User: The target is an HTH domain-containing protein from Chitinophagaceae.
Target sequence: MTTDIFDRIKRIDRLIQTKGTGTAGELAEKLCISRAQTYEYLNLMKDFGAPIKYCKYRQSYYYEEEGSFITSFINKRVLAERI
Starting antibody Fv, numbered sequentially along each chain: VH: QVQLTESGPGLVAPSQSLSITCTVSGFEDDDDLNHWVRQPPGKGLEWLVVIDDDDETDYNSALKSRLSISKDNSKSQVFLKMNSLQTDDTAMYYCARLGSRYYWGQGTTLTVSS VL: DIELTQSPATLSVTPGDSVSLSCRASQSPHVILHWYQQKSHESPRLLIKYFFIAPSGIPSRFSGSGSGTDFTLSINSVETEDFGMYFCQQSSDDPYTFGGGTKLEIK

A model of the two together, with the target as the first chain:
Amino acid sequence: MTTDIFDRIKRIDRLIQTKGTGTAGELAEKLCISRAQTYEYLNLMKDFGAPIKYCKYRQSYYYEEEGSFITSFINKRVLAERI
Amino acid sequence: QVQLTESGPGLVAPSQSLSITCTVSGFEDDDDLNHWVRQPPGKGLEWLVVIDDDDETDYNSALKSRLSISKDNSKSQVFLKMNSLQTDDTAMYYCARLGSRYYWGQGTTLTVSS
Amino acid sequence: DIELTQSPATLSVTPGDSVSLSCRASQSPHVILHWYQQKSHESPRLLIKYFFIAPSGIPSRFSGSGSGTDFTLSINSVETEDFGMYFCQQSSDDPYTFGGGTKLEIK
């Protein structure tokens, strides 16, 4: 369902912002989805421009540049970027 | 910019073991995953195994008892091993690096015949 | 296992025709459904990812759509270079699976 994808992206976004994802496998457990799905969501977020990196020492994904992935671009974030 | 090249034995007798090497060249994204996929002649694609940069693996459960995957990061190589080969293991074997980008090797043919 | 059923098995068309290829999943792949093209003696080529996103370099005549368990690849005005096999693929759950393929051939 389309709404499920946005909810999952939003939760991943929060975990990346707080550097609380863990490894891909640990993130999958937190989301109650497969490890395969987790990689696919991370790559989808990168396709939309999220600067996701992985830190082996912290064992977490993080944003290379401070920011937020706003699924509600519906929420006007893209319009603000054009100003 | 990423290129993958498979190399393997070509012809193997039944009950023997297979070892195929995938050499990955060029720049890569750390979140891309290394896959092995096979295609029997005239048939569709069958996923075999995946390994991530943390060496976590997922195997096709139907084949898991006969498969192993490993890497040598210093040589940018990924290895597929398969035991107890039978004639129905005859296929084109592809390695692929998939994720943010989608790179496939040219494949290497394995024929299992006496 | 998520089974992917592709139809039709073979589609015979004349260049310039527009076509739709169907992929039905036995359970929802949660949008993690991709389309590949494979020409004779070549490796698979990604055409569409996440059921609707065309990667850079894919001709605009290719498009994907779908929801739930029903997915469609559309080719507007088929060109001679488009003949070959088309596979859908899911990586929503283990094992990753491919559909059986649709062969697009010249009439």

Model: All structures and binding effects here are computed, not measured.

User: What happens with heavy L to A at position 33, heavy S to Y at position 100 and light I to V at position 32?

Model: The variant is predicted to bind worse. In the parent, heavy L33 rests on target Y39, light I32 meets target Q37, E40 and Y41, and heavy S100 grazes target N43. Shortening both aliphatic side chains may loosen packing, but the variant's placement is uncertain.

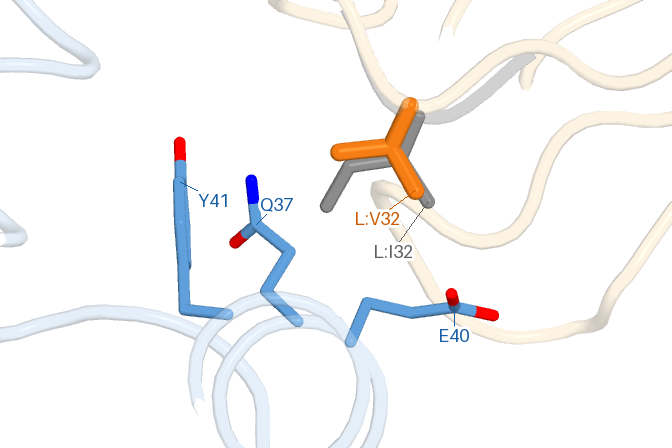
Light I to V at position 32, overlaid on the parent's pose by target Q37, E40 and Y41, with the old side chain gray, the new orange and target residues blue. In every panel, a dashed line is a polar contact in that particular model; the text follows the consensus of the predictions, so the two can differ.

User: What about heavy L to K at position 33, with light H to Y at position 30 and V to M at position 31?

Model: This scores below the parent. Light H30 only skims the target, while light V31 touches target I5. Lysine brings charge where leucine meets target Y39, a possible cost, though no reliable pose shows it.

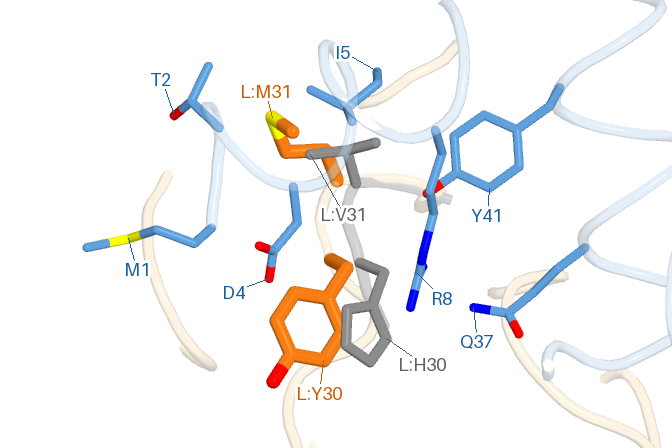
Light H to Y at position 30 and V to M at position 31, overlaid on the parent's pose near target I5, R8, Q37 and Y41.

User: And heavy L to S at position 33, with light S to N at position 28, I to L at position 32 and Y to N at position 50?

Model: The calculation disfavors them, and the pose is unresolved. Light Y50, in CDR-L2, hydrogen-bonds to target E40 and lies against target L44. Asparagine may be too short to do both, but its effect is not isolated.

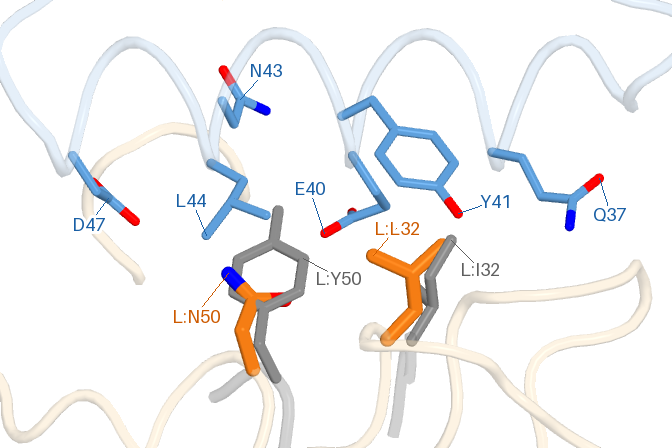
Light Y to N at position 50 and I to L at position 32, near target E40, Y41 and L44.

User: Take heavy D to N at position 31, L to Y at position 33 and E to D at position 56, plus light S to Y at position 92.

Model: Binding is predicted to weaken. Neutral asparagine cannot keep heavy D31's salt bridge to target K46. Heavy E56 and light S92 also hydrogen-bond to the target in the parent, but without a dependable pose their replacements cannot be judged.

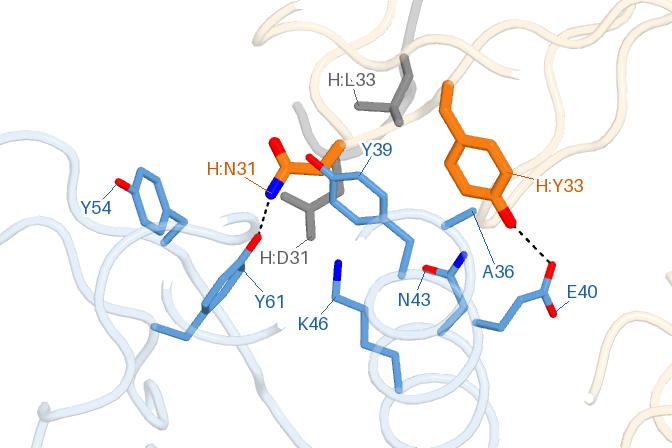
Heavy D to N at position 31 and L to Y at position 33, near target Y39 and K46.

User: How about heavy G to A at position 99 and light I to V at position 32?

Model: The pair is predicted to bind more weakly, with no clear placement. Heavy G99 brushes target N43. Alanine could restrict CDR-H3, or valine could reach target Y41 less well.

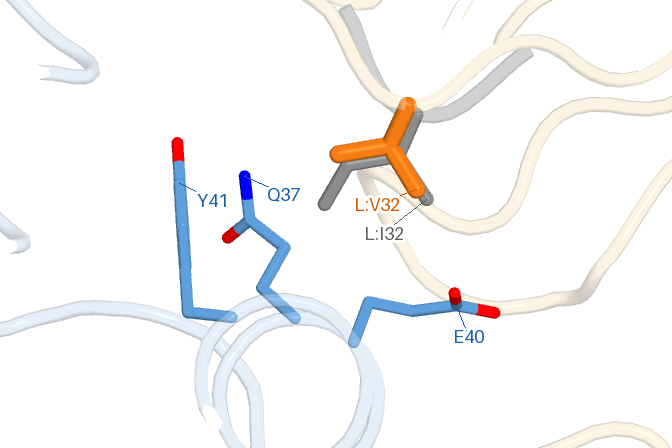
Light I to V at position 32, overlaid on the parent's pose beside target Q37, E40 and Y41.

User: And heavy D to S at position 31 and L to I at position 33, with light I to Y at position 32?

Model: They score below the parent. Serine gives up the charge that pairs with target K46, which may contribute. The model cannot say reliably where the tyrosine sits.

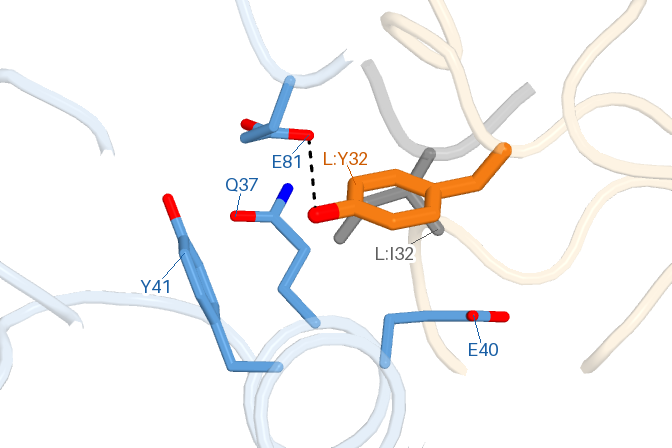
Light I to Y at position 32, with target Q37, E40 and Y41.

User: What of heavy G to Y at position 99, with light I to K at position 32, Y to N at position 50 and S to A at position 91?

Model: This variant is disfavored by the calculation. In the parent, all the edited light residues touch target E40, Y50 and S91 through hydrogen bonds. Disturbing that cluster may be costly, though the new pose is doubtful.

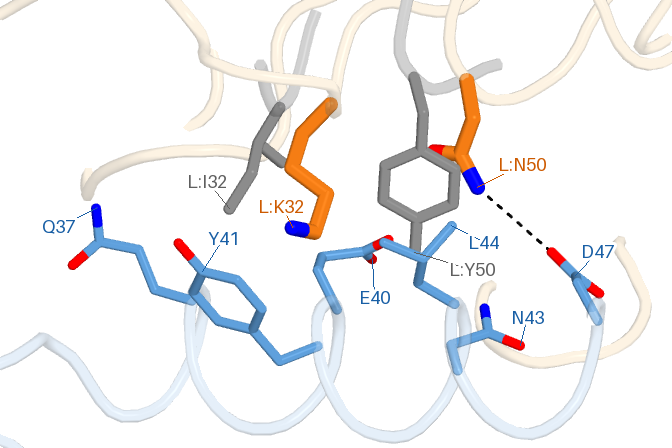
Light Y to N at position 50 and I to K at position 32, around target E40, Y41 and L44.

User: Consider heavy L to P at position 33, D to I at position 53 and L to M at position 98, with light I to F at position 32.

Model: The variant is predicted to bind better and becomes the parent. The pose shifts. Heavy P33 keeps the contact with target Y39, and light F32 lies against target E40, Y41 and L44. Heavy positions 53 and 98, previously without steady contacts, now engage: I53 packs against target Y54 and bonds through its backbone to target K56, while M98 makes a backbone hydrogen bond with target N43.

Heavy D54 also reaches target Y54, and heavy D29 pairs with target K53, although light H34 and Y50 lose hydrogen bonds at target E40. Added nonpolar packing plausibly helps, but no single edit can take the credit.

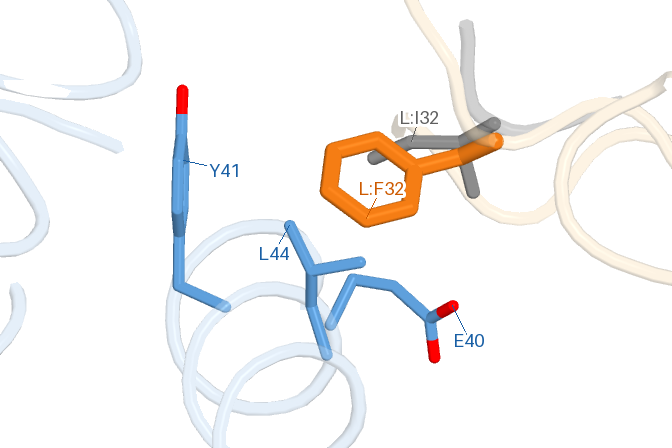
Light I to F at position 32, with the old binder overlaid on the new pose, by target E40, Y41 and L44.

User: What about heavy R to Y at position 101, with light F to L at position 32 and S to D at position 91?

Model: These score far below the parent, with no trustworthy pose. Light S91 hydrogen-bonds to target E40, so aspartate there may repel that acid. Leucine also removes the ring next to target Y41.

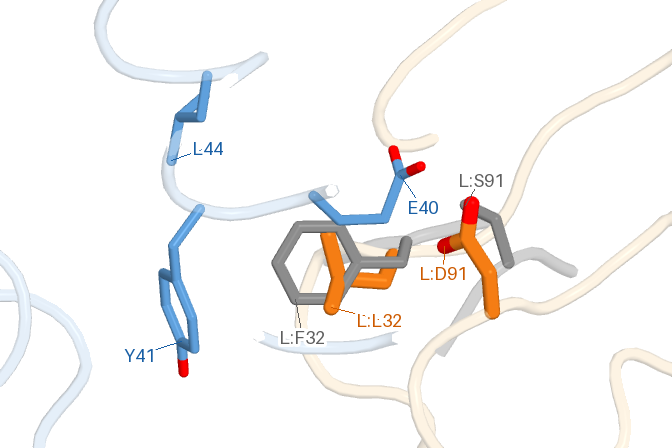
Light S to D at position 91 and F to L at position 32, near target E40, Y41 and L44.

User: And heavy I to L at position 53, with light F to G at position 52 and S to T at position 92?

Model: Predicted binding is essentially unchanged, so the parent stays. Heavy L53 still meets target Y54, but the backbone bonds from heavy 53 to target K56 and light 52 to target K76 disappear. Light T92 hydrogen-bonds to target Q37, and light H34 regains target E40. Gains and losses may cancel.

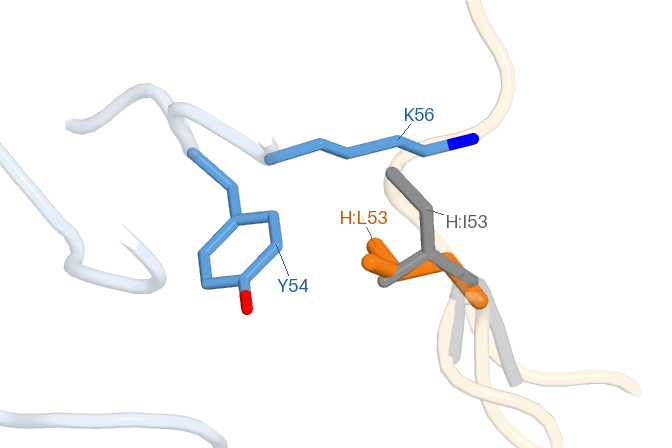
Heavy I to L at position 53, beside target Y54 and K56.

User: How do light F to Q at position 32 and Y to K at position 50 fare?

Model: They are predicted to weaken binding greatly. The parent's rings both touch target L44, and light Y50 hydrogen-bonds to target D47. Flexible polar side chains probably replace that packing poorly, although their positions are uncertain.

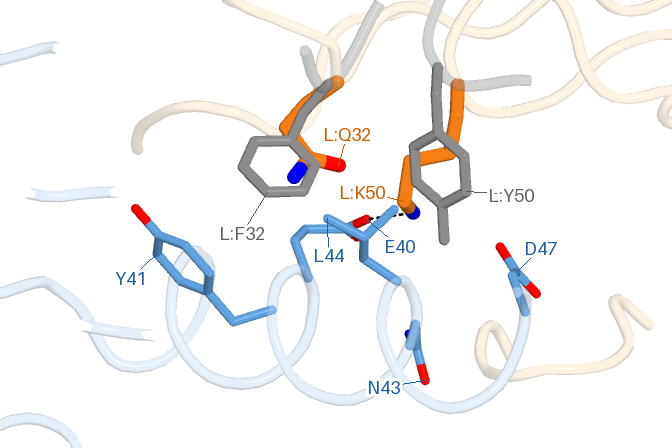
Light Y to K at position 50 and F to Q at position 32, with target E40, Y41, L44 and D47.

User: What about light F to Y at position 51 and S to G at position 91?

Model: The calculation strongly favors this pair, which is carried forward. Light Y51 gains only a faint touch on target K76. Light G91 gives up serine's hydrogen bond to target E40, while light H34 recovers one, and heavy D31 engages target Y54. Glycine may allow closer seating, but the contacts do not fully explain so large a gain.

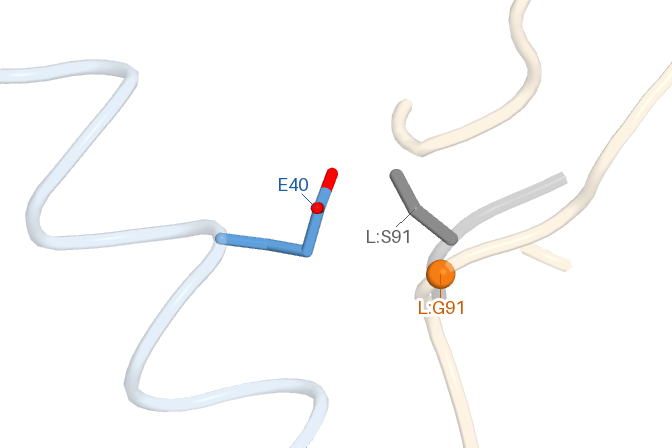
Light S to G at position 91, next to target E40.

User: And heavy D to W at position 54 with light F to L at position 32?

Model: The variant is predicted to bind more weakly. Heavy W54 spreads over more of the target, including A24, K56 and Y61, but loses aspartate's hydrogen bond to target Y54. Heavy D31 loses its bond to that residue too, while pairing with target K46. Light L32 no longer packs against target Y41. The broader contact apparently does not repay these losses.

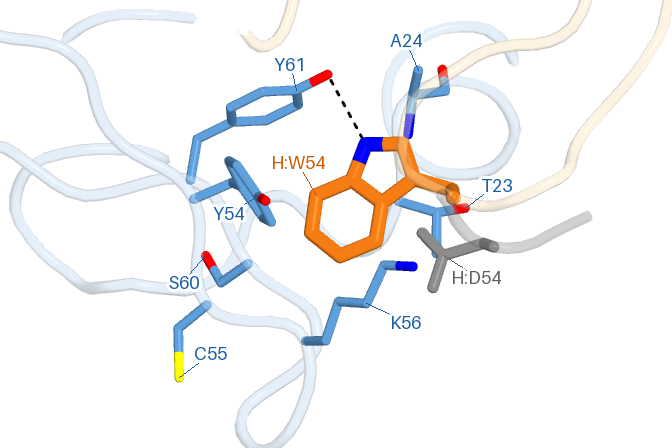
Heavy D to W at position 54, among target T23, Y54, K56 and Y61.

User: Take heavy E to I at position 56 and light F to R at position 32.

Model: Predicted binding is much worse, and the pose is unreliable. Isoleucine cannot reproduce heavy E56's salt bridge to target R35 or its side-chain hydrogen bonding near target T23 and G25. Arginine replaces the ring beside target Y41. Either could be responsible.

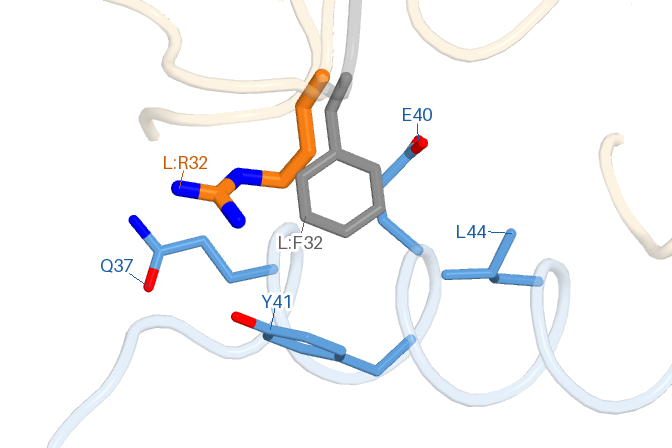
Light F to R at position 32, near target Q37, E40, Y41 and L44.

User: What about heavy R to P at position 101, with light V to P at position 31 and S to Y at position 92?

Model: This scores above the parent and replaces it. Light S92 only skims target S34 and Q37, whereas light Y92 makes backbone hydrogen bonds with both and leans on Q37. Light P31 keeps target I5, and heavy 101 has no steady contact either way. Light D94 gains target A36, while heavy T57 loses its bond to target R35. Closer CDR-L3 packing may explain the gain, though tyrosine here also appears in an earlier disfavored combination.

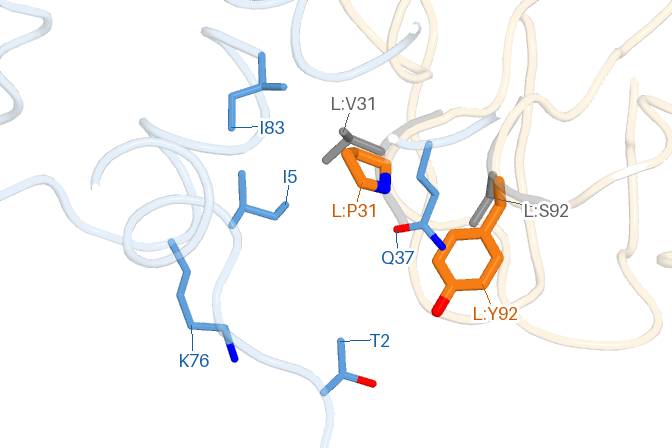
Light S to Y at position 92 and V to P at position 31, near target I5 and Q37.

User: Which design is best overall?

Model: That one, which is predicted to bind far more tightly than the start, with a confidently modelled interface. It carries heavy P33, I53, M98 and P101, and light P31, F32, Y51, G91 and Y92.
Final sequence: VH: QVQLTESGPGLVAPSQSLSITCTVSGFEDDDDPNHWVRQPPGKGLEWLVVIDIDDETDYNSALKSRLSISKDNSKSQVFLKMNSLQTDDTAMYYCARMGSPYYWGQGTTLTVSS VL: DIELTQSPATLSVTPGDSVSLSCRASQSPHPFLHWYQQKSHESPRLLIKYYFIAPSGIPSRFSGSGSGTDFTLSINSVETEDFGMYFCQQGYDDPYTFGGGTKLEIK

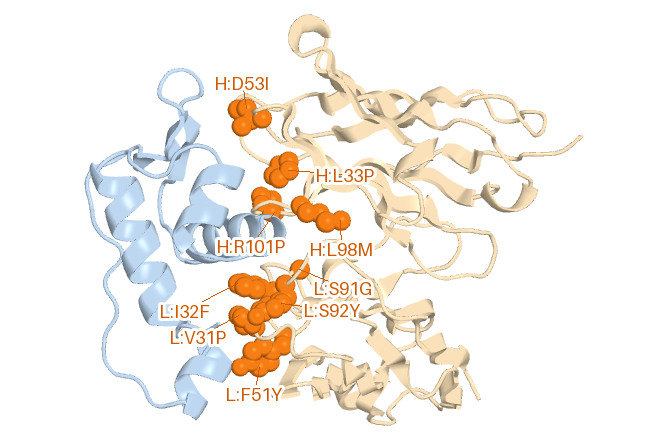
The final complex, with the target pale blue, the binder pale orange and side chains that differ from the start as orange spheres.

User: What does this target want from a binder?

Model: The predictions favor heavy-chain acids facing its basic residues: D29 for target K53, D32 for target K46, and E56 and D58 for target R35. Heavy P33 and D52 meet target Y39. Target Y54 takes an aliphatic side chain at heavy 53 and hydrogen bonds from heavy D31 and D54.

On the light chain, they favor F32 against target Y41, Y50 against target L44 and D47, and Y92 against target Q37. Glycine at light 91 accompanies H34 bonding to target E40, and light K49 pairs with target D47.

They disfavor combinations that replace light F32 or Y50, put an acid at light 91, or trade the acids at heavy 54 and 56 for hydrophobic bulk. Because edits always come in groups, each single-position preference remains an inference.